# A nanobody against a DUF3768 protein

A leucine marks this site on the target, a DUF3768 domain-containing protein from Hyphomicrobiales. It lies on a strand between a glycine-rich loop and a short helix.

Target sequence: MKHENTKVIKLNDAFRTSMVGGSYVLTSGIAALSPADLGAVMHKVRTFDAFTEDDDTEGEHECGSFEHNGVQIVWKIDYYDRQIEWHADPEDPETSRVLTIMLASEY

Starting nanobody: QVQLVESGGGLVQAGGSLRLSCAASGFPSPIIMIYWYRQAPGKEREWVAAIMLSKSPIEYADSVKGRFTISRDNAKNTVYLQMNSLKPEDTAVYYCYVFDGGSYWGQGTQVTVSA

Computed backbone of the complex, before any changes:
């Protein structure tokens, strides 16, 4: 049974949908998309609601995947200290969230 | 105010070199990734290179590998693009880009490579 933490879910959803309050990384495969495809991918990340146990194993809305133009895209939230050097507690107010968007082949 | 300012563009003969700079200011937190893009006349904007805060990994588009080098000075919050062995097809407006709570583009700097 997956752990569910309503506070972490709310923090992760707010960050992903607003694109505010953390940092974002596009891998080379995503950065190389055309402007139209990149915009569409970003929109799908912001509006994502299709969480599954296979992708979001902890049930905290920290990872998801979707298909865009026949290509599988993955997004993932990681939690770091302020220096972006070491993993941190997702509930700590000092935690820096980093959302990475990548091709599944880059995961 | 968040601001990205590119500089260092100009006219150069094929085979020559240019060094572009991108100065970033006004960001509330460390910028994890900075990207260079370019847009040639009549073409869509395309990705060129990217560099992380840790200065690794560094990524390049296939068309520029071995010719372009990206670097950054975290103390100055500035990213550089050293462009060597320039070709006419490198002619474009070069933009730095930050994706951090939104898309932030610089105004661009023109690079023109004559045959």
């Amino acid at each position: 049974m997956k752990h569910e933490n309503t506070k972490v879910i709310k923090l992760n959803d707010a960050f992903r949908t607003s694109m505010v309050g953390g940092s974002y990384v596009l891998t080379s495969g995503i950065a190389a998309l055309s402007p139209a495809d990149l915009g569409a991918v970003m929109h799908k990340v912001r509006t994502f609601d299709a969480f599954t146990e296979d992708d979001d194993t902890e049930g905290e809305h920290e990872c998801g995947s979707f298909e865009h133009n026949g290509v599988q895209i993955v997004w993932k939230i990681d939690y770091y200290d302020r220096q972006i050097e070491w993993h941190a507690d997702p509930e700590d107010p000092e935690t820096s969230r980093v959302l990475t968007i990548m091709l599944a082949s880059e995961y | 105010q968040v601001q990205l300012v590119e500089s260092g563009g100009g006219l150069v003969q094929a085979g020559g070199s240019l060094r572009l700079s991108c100065a970033a200011s006004g960001f509330p937190s460390p910028i994890i990734m900075i990207y260079w893009y370019r847009q040639a006349p009549g073409k869509e904007r395309e990705w060129v290179a990217a560099i992380m805060l840790s200065k690794s990994p560094i990524e390049y588009a296939d068309s520029v590998k071995g010719r372009f080098t990206i670097s950054r000075d975290n103390a100055k919050n500035t990213v550089y693009l050293q462009m060597n062995s320039l070709k006419p097809e490198d002619t474009a407006v070069y933009y730095c880009y930050v994706f951090d709570g939104g898309s932030y583009w610089g105004q661009g700097t023109q690079v023109t490579v004559s045959a």

Nothing here is measured, as all structures and outcomes come from computation. Numbering is sequential along each chain, with no antibody scheme, and every substitution is in the binder.

## CDR1 and CDR3 along the central strand

The binder's Phe99 (CDR3) packs against target Met19, Tyr24, Leu26 and Met42, while Pro30 (CDR1) grazes Ser23 and Gly102 (CDR3) grazes Met19. Is it true that P30L+F99S+G102V would impair recognition?

Result: True, predicted recognition suffers. Leu30 gains a backbone hydrogen bond to target Ser23 and packs on Ile84, but Ser99 keeps only Met42 and Val102 has no lasting contact. Lost hydrophobic packing may outweigh the gains.

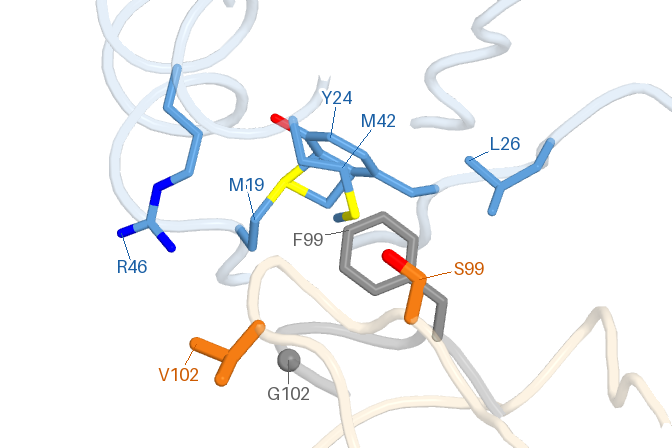
F99S and G102V near target Met19, Tyr24, Leu26 and Met42, with old side chains gray, new ones orange and target residues blue. Dashes in these pictures mark polar contacts in a single prediction; the text follows the consensus of the predictions, so the two can differ.

The binder's Met33 (CDR1) rests on target Val25. Does M33L lose or gain affinity against the running best?

Result: It loses a great deal of predicted affinity, and no reliable pose emerges. Leucine is also hydrophobic, but it branches nearer the backbone and may fit poorly here.

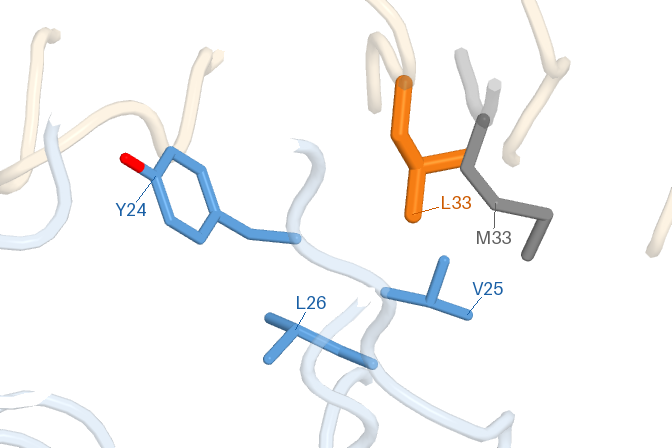
M33L beside target Tyr24, Val25 and Leu26.

The binder's Tyr35 (CDR1) hydrogen-bonds to the backbone of target Leu26 and packs against Leu26 and Ala31. Asp100 (CDR3) brushes target Gly22 and Ser23. Would Y35W+D100S raise or lower binding?

Result: It sharply lowers predicted binding, leaving the pose uncertain. Tryptophan is bulkier and lacks tyrosine's hydroxyl, though Ser100 may share the blame.

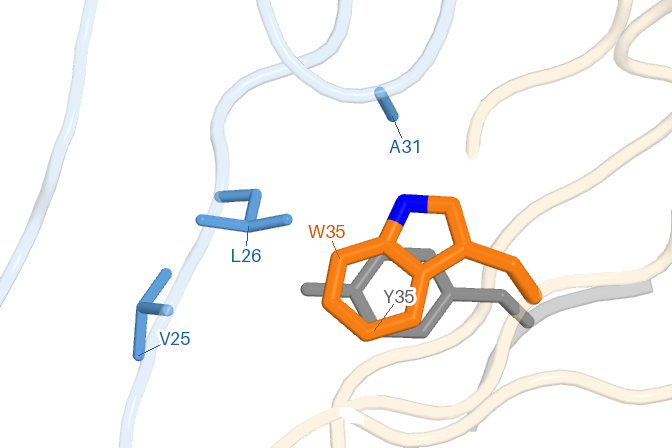
Y35W near target Val25, Leu26 and Ala31.

Besides Tyr35, S29N+Y35W+Y97D replaces Ser29 (CDR1), which skims target Ser23, and Tyr97 (CDR3), which skims Leu26. Does it improve complementarity?

Result: No, modelled binding is far worse, with no dependable pose. Tryptophan recurs, and a charge near the target's leucine could add to the cost.

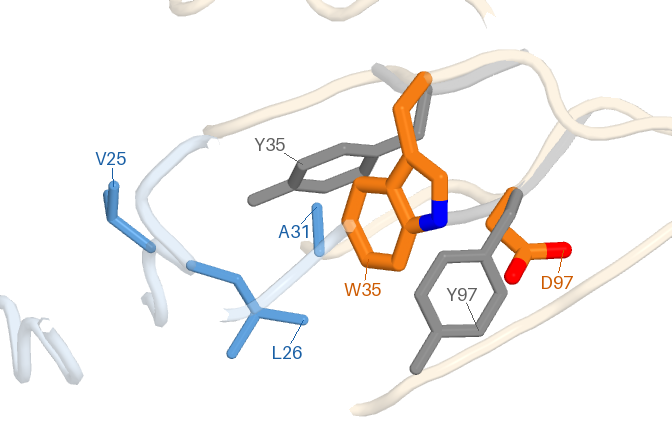
Y35W and Y97D, laid onto the earlier pose, near target Val25, Leu26 and Ala31.

Y35M+G102W alters the binder's contact with target Leu26 and Ala31 and its faint touch on Met19. Is it an improvement or a regression?

Result: A large predicted regression, without a trustworthy pose. Methionine cannot reproduce the hydroxyl's bond, and Trp102 may crowd its loop.

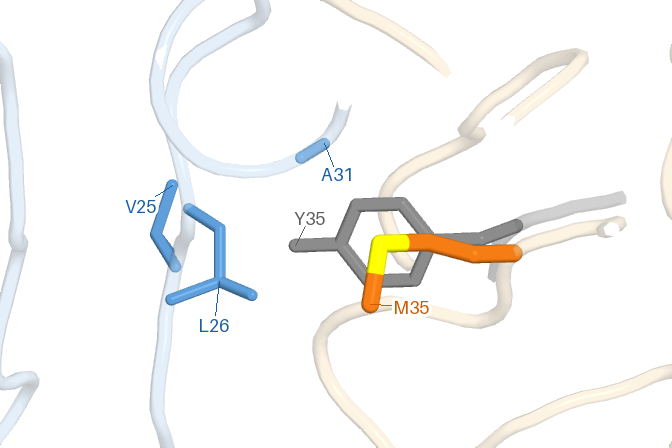
Y35M near target Val25, Leu26 and Ala31.

S29A+Y35F+Y97R removes Tyr35's hydroxyl and changes the light contacts with target Ser23 and Leu26. Is it true that recognition would be impaired?

Result: True, and severely in the prediction, which finds no convincing pose. Keeping the ring is not enough here, hinting that the hydroxyl matters, although Ala29 and Arg97 cloud the comparison.

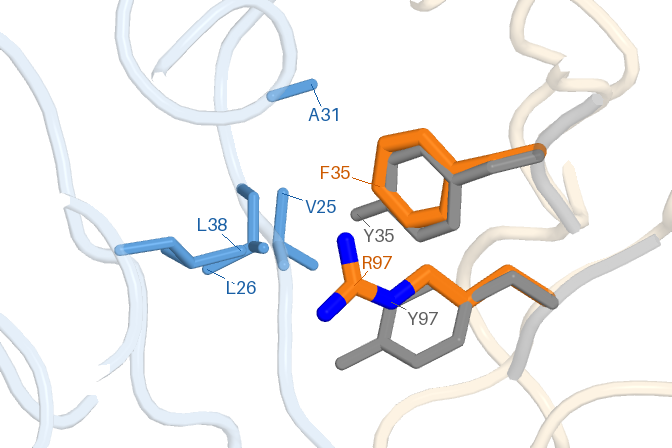
Y35F and Y97R near target Leu26, Ala31 and Leu38.

## Around the target's glycine-rich loop and strand

The binder's Gly101 (CDR3) shares a backbone hydrogen bond with target Met19. Does G101D lose or gain affinity?

Result: It loses predicted affinity. Asp101 only grazes Met19, and framework Glu44 leaves target Pro35. In this setting, the side chain seems to cost the backbone bond without replacing it.

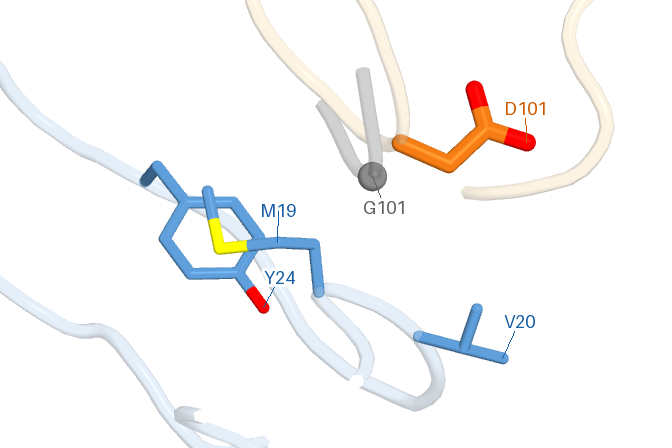
G101D beside target Met19, Val20 and Tyr24.

F99M+D100R+G101R changes the hydrophobic contact around target Tyr24, the light touch on Gly22 and Ser23, and the bond to Met19. Would it raise or lower binding?

Result: Lower it, by prediction. Met99 keeps target Tyr24, Leu26 and Met42 but loses Met19. Both arginines merely skim the target, apparently offering little in return for the lost bond.

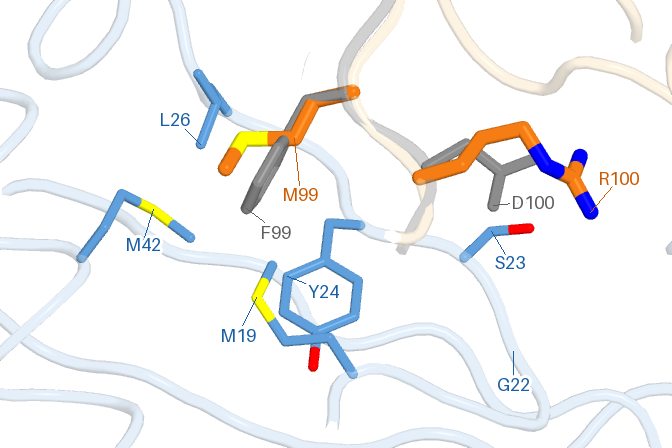
F99M and D100R near target Met19, Gly22, Ser23, Tyr24, Leu26 and Met42.

Y35G+Y97K replaces both binder tyrosines that touch target Leu26. Does it improve complementarity?

Result: No, computed binding is much worse and the pose is unresolved. Glycine supplies neither ring nor hydroxyl, and lysine probably suits this hydrophobic spot poorly.

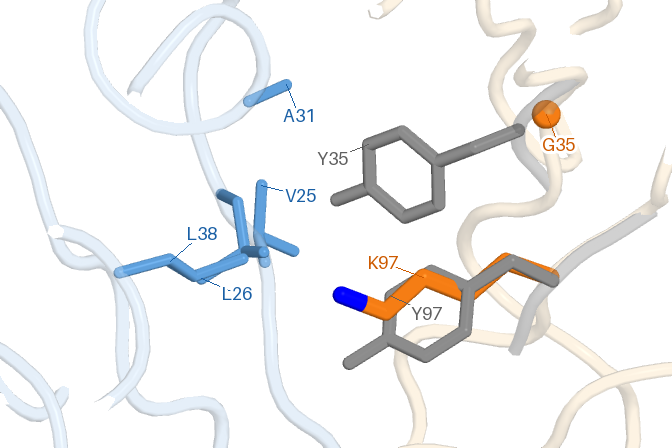
Y35G and Y97K, laid onto the earlier pose, near target Leu26, Ala31 and Leu38.

M33Q+F99P+D100R changes the binder's contacts with target Val25, the patch around Tyr24, and Gly22 and Ser23. Is it an improvement or a regression?

Result: A predicted regression. Arg100 hydrogen-bonds to target Ser23 and the Gly22 backbone, but Gln33 only brushes Val25 and Leu26, and Pro99 packs on just Tyr24 and Leu26. No single substitution can be blamed.

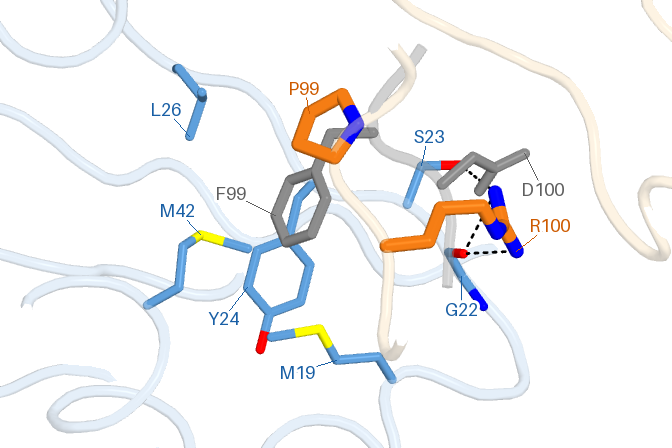
F99P and D100R near target Gly22, Ser23, Tyr24 and Leu26.

S29A+F99W trims the serine near target Ser23 and enlarges the ring against Met19, Tyr24, Leu26 and Met42. Is it true that recognition would be impaired?

Result: True, according to the prediction. Ala29 has no lasting contact and Trp99 loses target Leu26. The binder's Ile32 also leaves Val98 and Glu44 leaves Pro35, so the bigger ring may shift the fit.

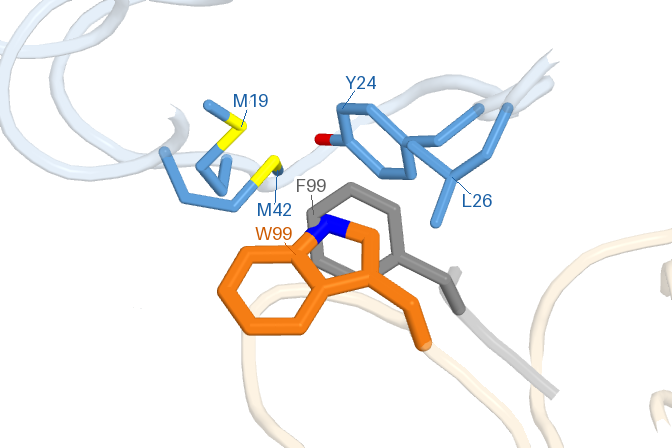
F99W near target Met19, Tyr24, Leu26 and Met42.

The binder's Ser29 still grazes target Ser23, and Gly101 still bonds to Met19. Does S29R+G101D lose or gain affinity?

Result: It gains predicted affinity and becomes the running best. Asp101 hydrogen-bonds to the backbones of target Gly21 and Gly22, and Phe99 adds a backbone bond to Tyr24. Arg29 lightly touches Gly21, Gly22 and Ser96. Since G101D alone does worse, the arginine appears to help the aspartate settle against this loop.

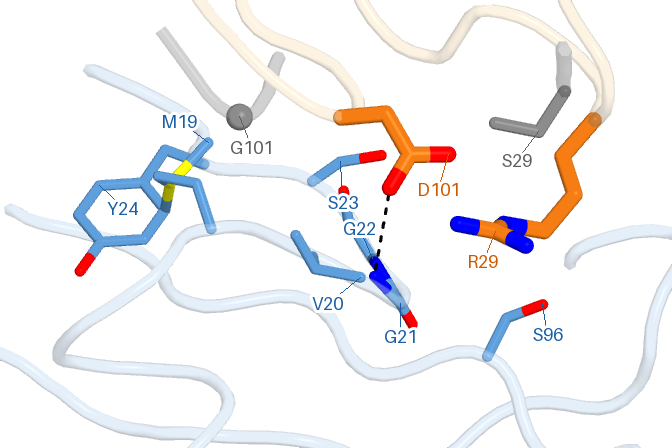
S29R and G101D near target Met19, Gly21, Gly22, Tyr24 and Ser96.

The binder's Phe99 now combines its packing on target Met19, Tyr24, Leu26 and Met42 with that backbone bond. Would F99P raise or lower binding?

Result: It raises predicted binding and is carried forward. Pro99 packs only on target Tyr24, while Asp100 gains a hydrogen bond to that residue's backbone. Proline may hold CDR3 in a useful shape. The benefit seems to depend on context, given the earlier proline design's loss.

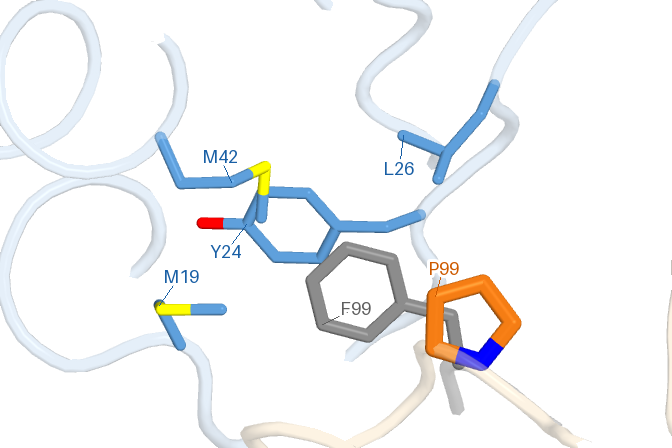
F99P near target Met19, Tyr24, Leu26 and Met42.

## CDR2 and the neighbouring loops

The binder's Met33 rests on target Val25, while Ser54 and Ser56 (CDR2) make no consistent contact. Does M33Q+S54R+S56A improve complementarity?

Result: No, predicted binding is about level, and the running best stands. Arg54 packs on target Ile84 and Glu85 and hydrogen-bonds to their backbones. Gln33 only brushes Val25 and Leu26, and Ala56 stays clear. A gain and a loss may cancel.

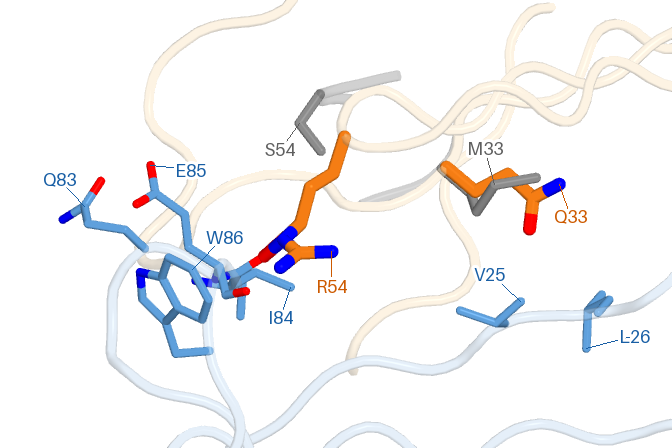
S54R and M33Q near target Val25, Leu26, Ile84 and Glu85.

In the running best, Arg29 packs on target Gly22 and hydrogen-bonds to its backbone, and Gly102 shares a backbone bond with Met19. Is R29K+G102M an improvement or a regression?

Result: A predicted regression. Lys29 preserves arginine's contacts, but Met102 loses Met19, and Asp100 lets go of target Ser23 and Tyr24. This suggests that CDR3 needs glycine's compactness or flexibility at 102, though the substitutions are not separated.

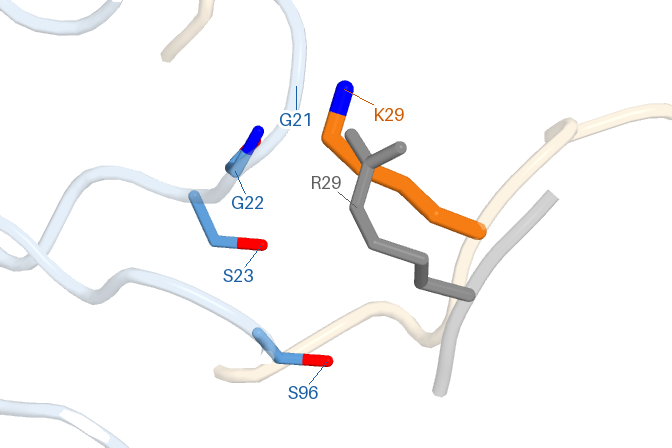
R29K near target Gly21, Gly22, Ser23 and Ser96.

Ser54 and Ile58 (CDR2) and Ser103 (CDR3) have no steady hold on the target. Is it true that S54R+I58T+S103G would impair recognition?

Result: Not true; predicted recognition improves, and all three are kept. Arg54 packs against target Glu85 and forms a salt bridge with it. That pairing is the likeliest cause, though Thr58 and Gly103, still without steady contacts, could act indirectly.

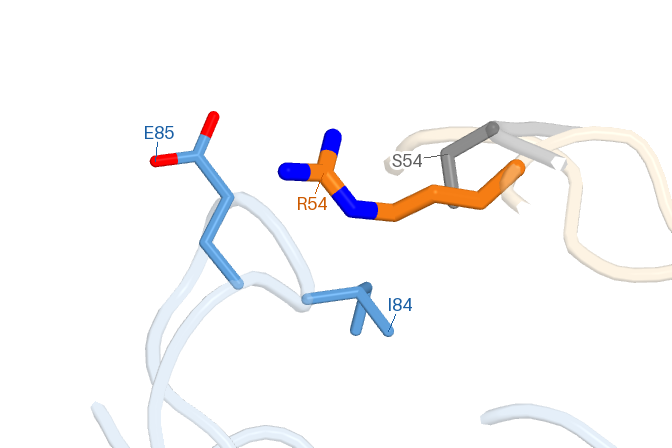
S54R beside target Ile84 and Glu85.

In CDR1, Arg29 bonds to target Gly22, Ile32 packs on Ser23, Val25, Ile84 and Val98, and Tyr35 engages Leu26 and Ala31. Does R29E+I32L+Y35L lose or gain affinity?

Result: It loses predicted affinity. Glu29 packs on target Gly21 and Gly22 without the hydrogen bond, Leu32 loses Ile84, and Leu35 only skims Leu26 and Ala31. New contacts from the binder's Pro30, Met33 and Met52 apparently cannot compensate.

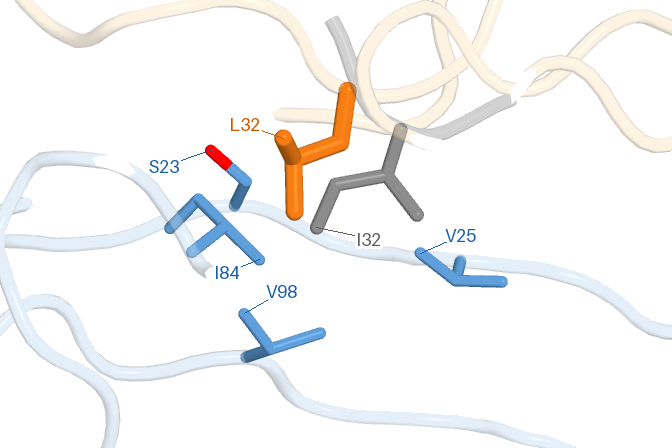
I32L near target Ser23, Val25, Ile84 and Val98.

## What this target wants

The best design overall carries S29R+S54R+I58T+F99P+D101 in place of glycine, together with Gly103; in full notation, S29R+S54R+I58T+F99P+G101D+S103G. Its predicted binding is far better than the start's, with a confidently modelled interface.

Final nanobody: QVQLVESGGGLVQAGGSLRLSCAASGFPRPIIMIYWYRQAPGKEREWVAAIMLRKSPTEYADSVKGRFTISRDNAKNTVYLQMNSLKPEDTAVYYCYVPDDGGYWGQGTQVTVSA

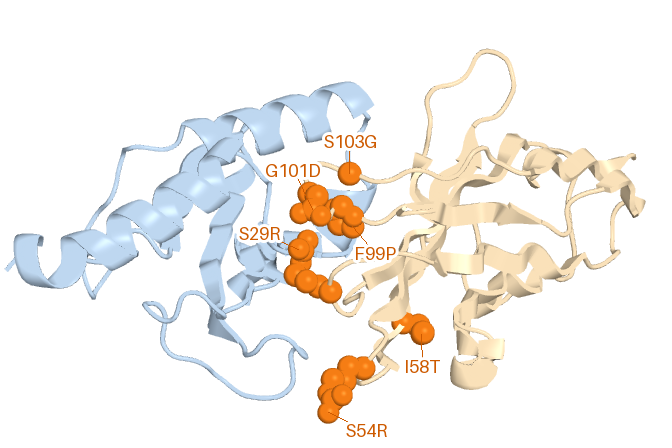
The final complex, with the target pale blue, the binder pale orange and side chains that differ from the start as orange spheres.

Along the central strand, the predictions favor Tyr35 for its ring and its bond to target Leu26, Met33 against Val25, and Ile32 against Val25, Ile84 and Val98. Pro30 packs on target Gln83 and Ile84. At the target's helix, framework Tyr37 bonds to Ala31, Trp47 covers Ser28, Ala31 and Ala32, and Glu44 meets Pro35, while Glu59 of CDR2 touches Ser28. These last four positions go untested.

Around the glycine-rich loop, the predictions favor hydrogen bonds to the target's backbone: Arg29 to Gly22, Asp100 to Tyr24, Asp101 to Met19 and Gly21, and Gly102 to Met19. In that setting, compact Pro99 on target Tyr24 and Leu26 outperforms phenylalanine. At the edge, positively charged Arg54 suits target Glu85.

The predictions argue against leucine at 33 and against Asp101 without Arg29. Every design that replaces Tyr35, puts a charge at 97 or adds a side chain at 102 also fares worse, although each carries other substitutions too.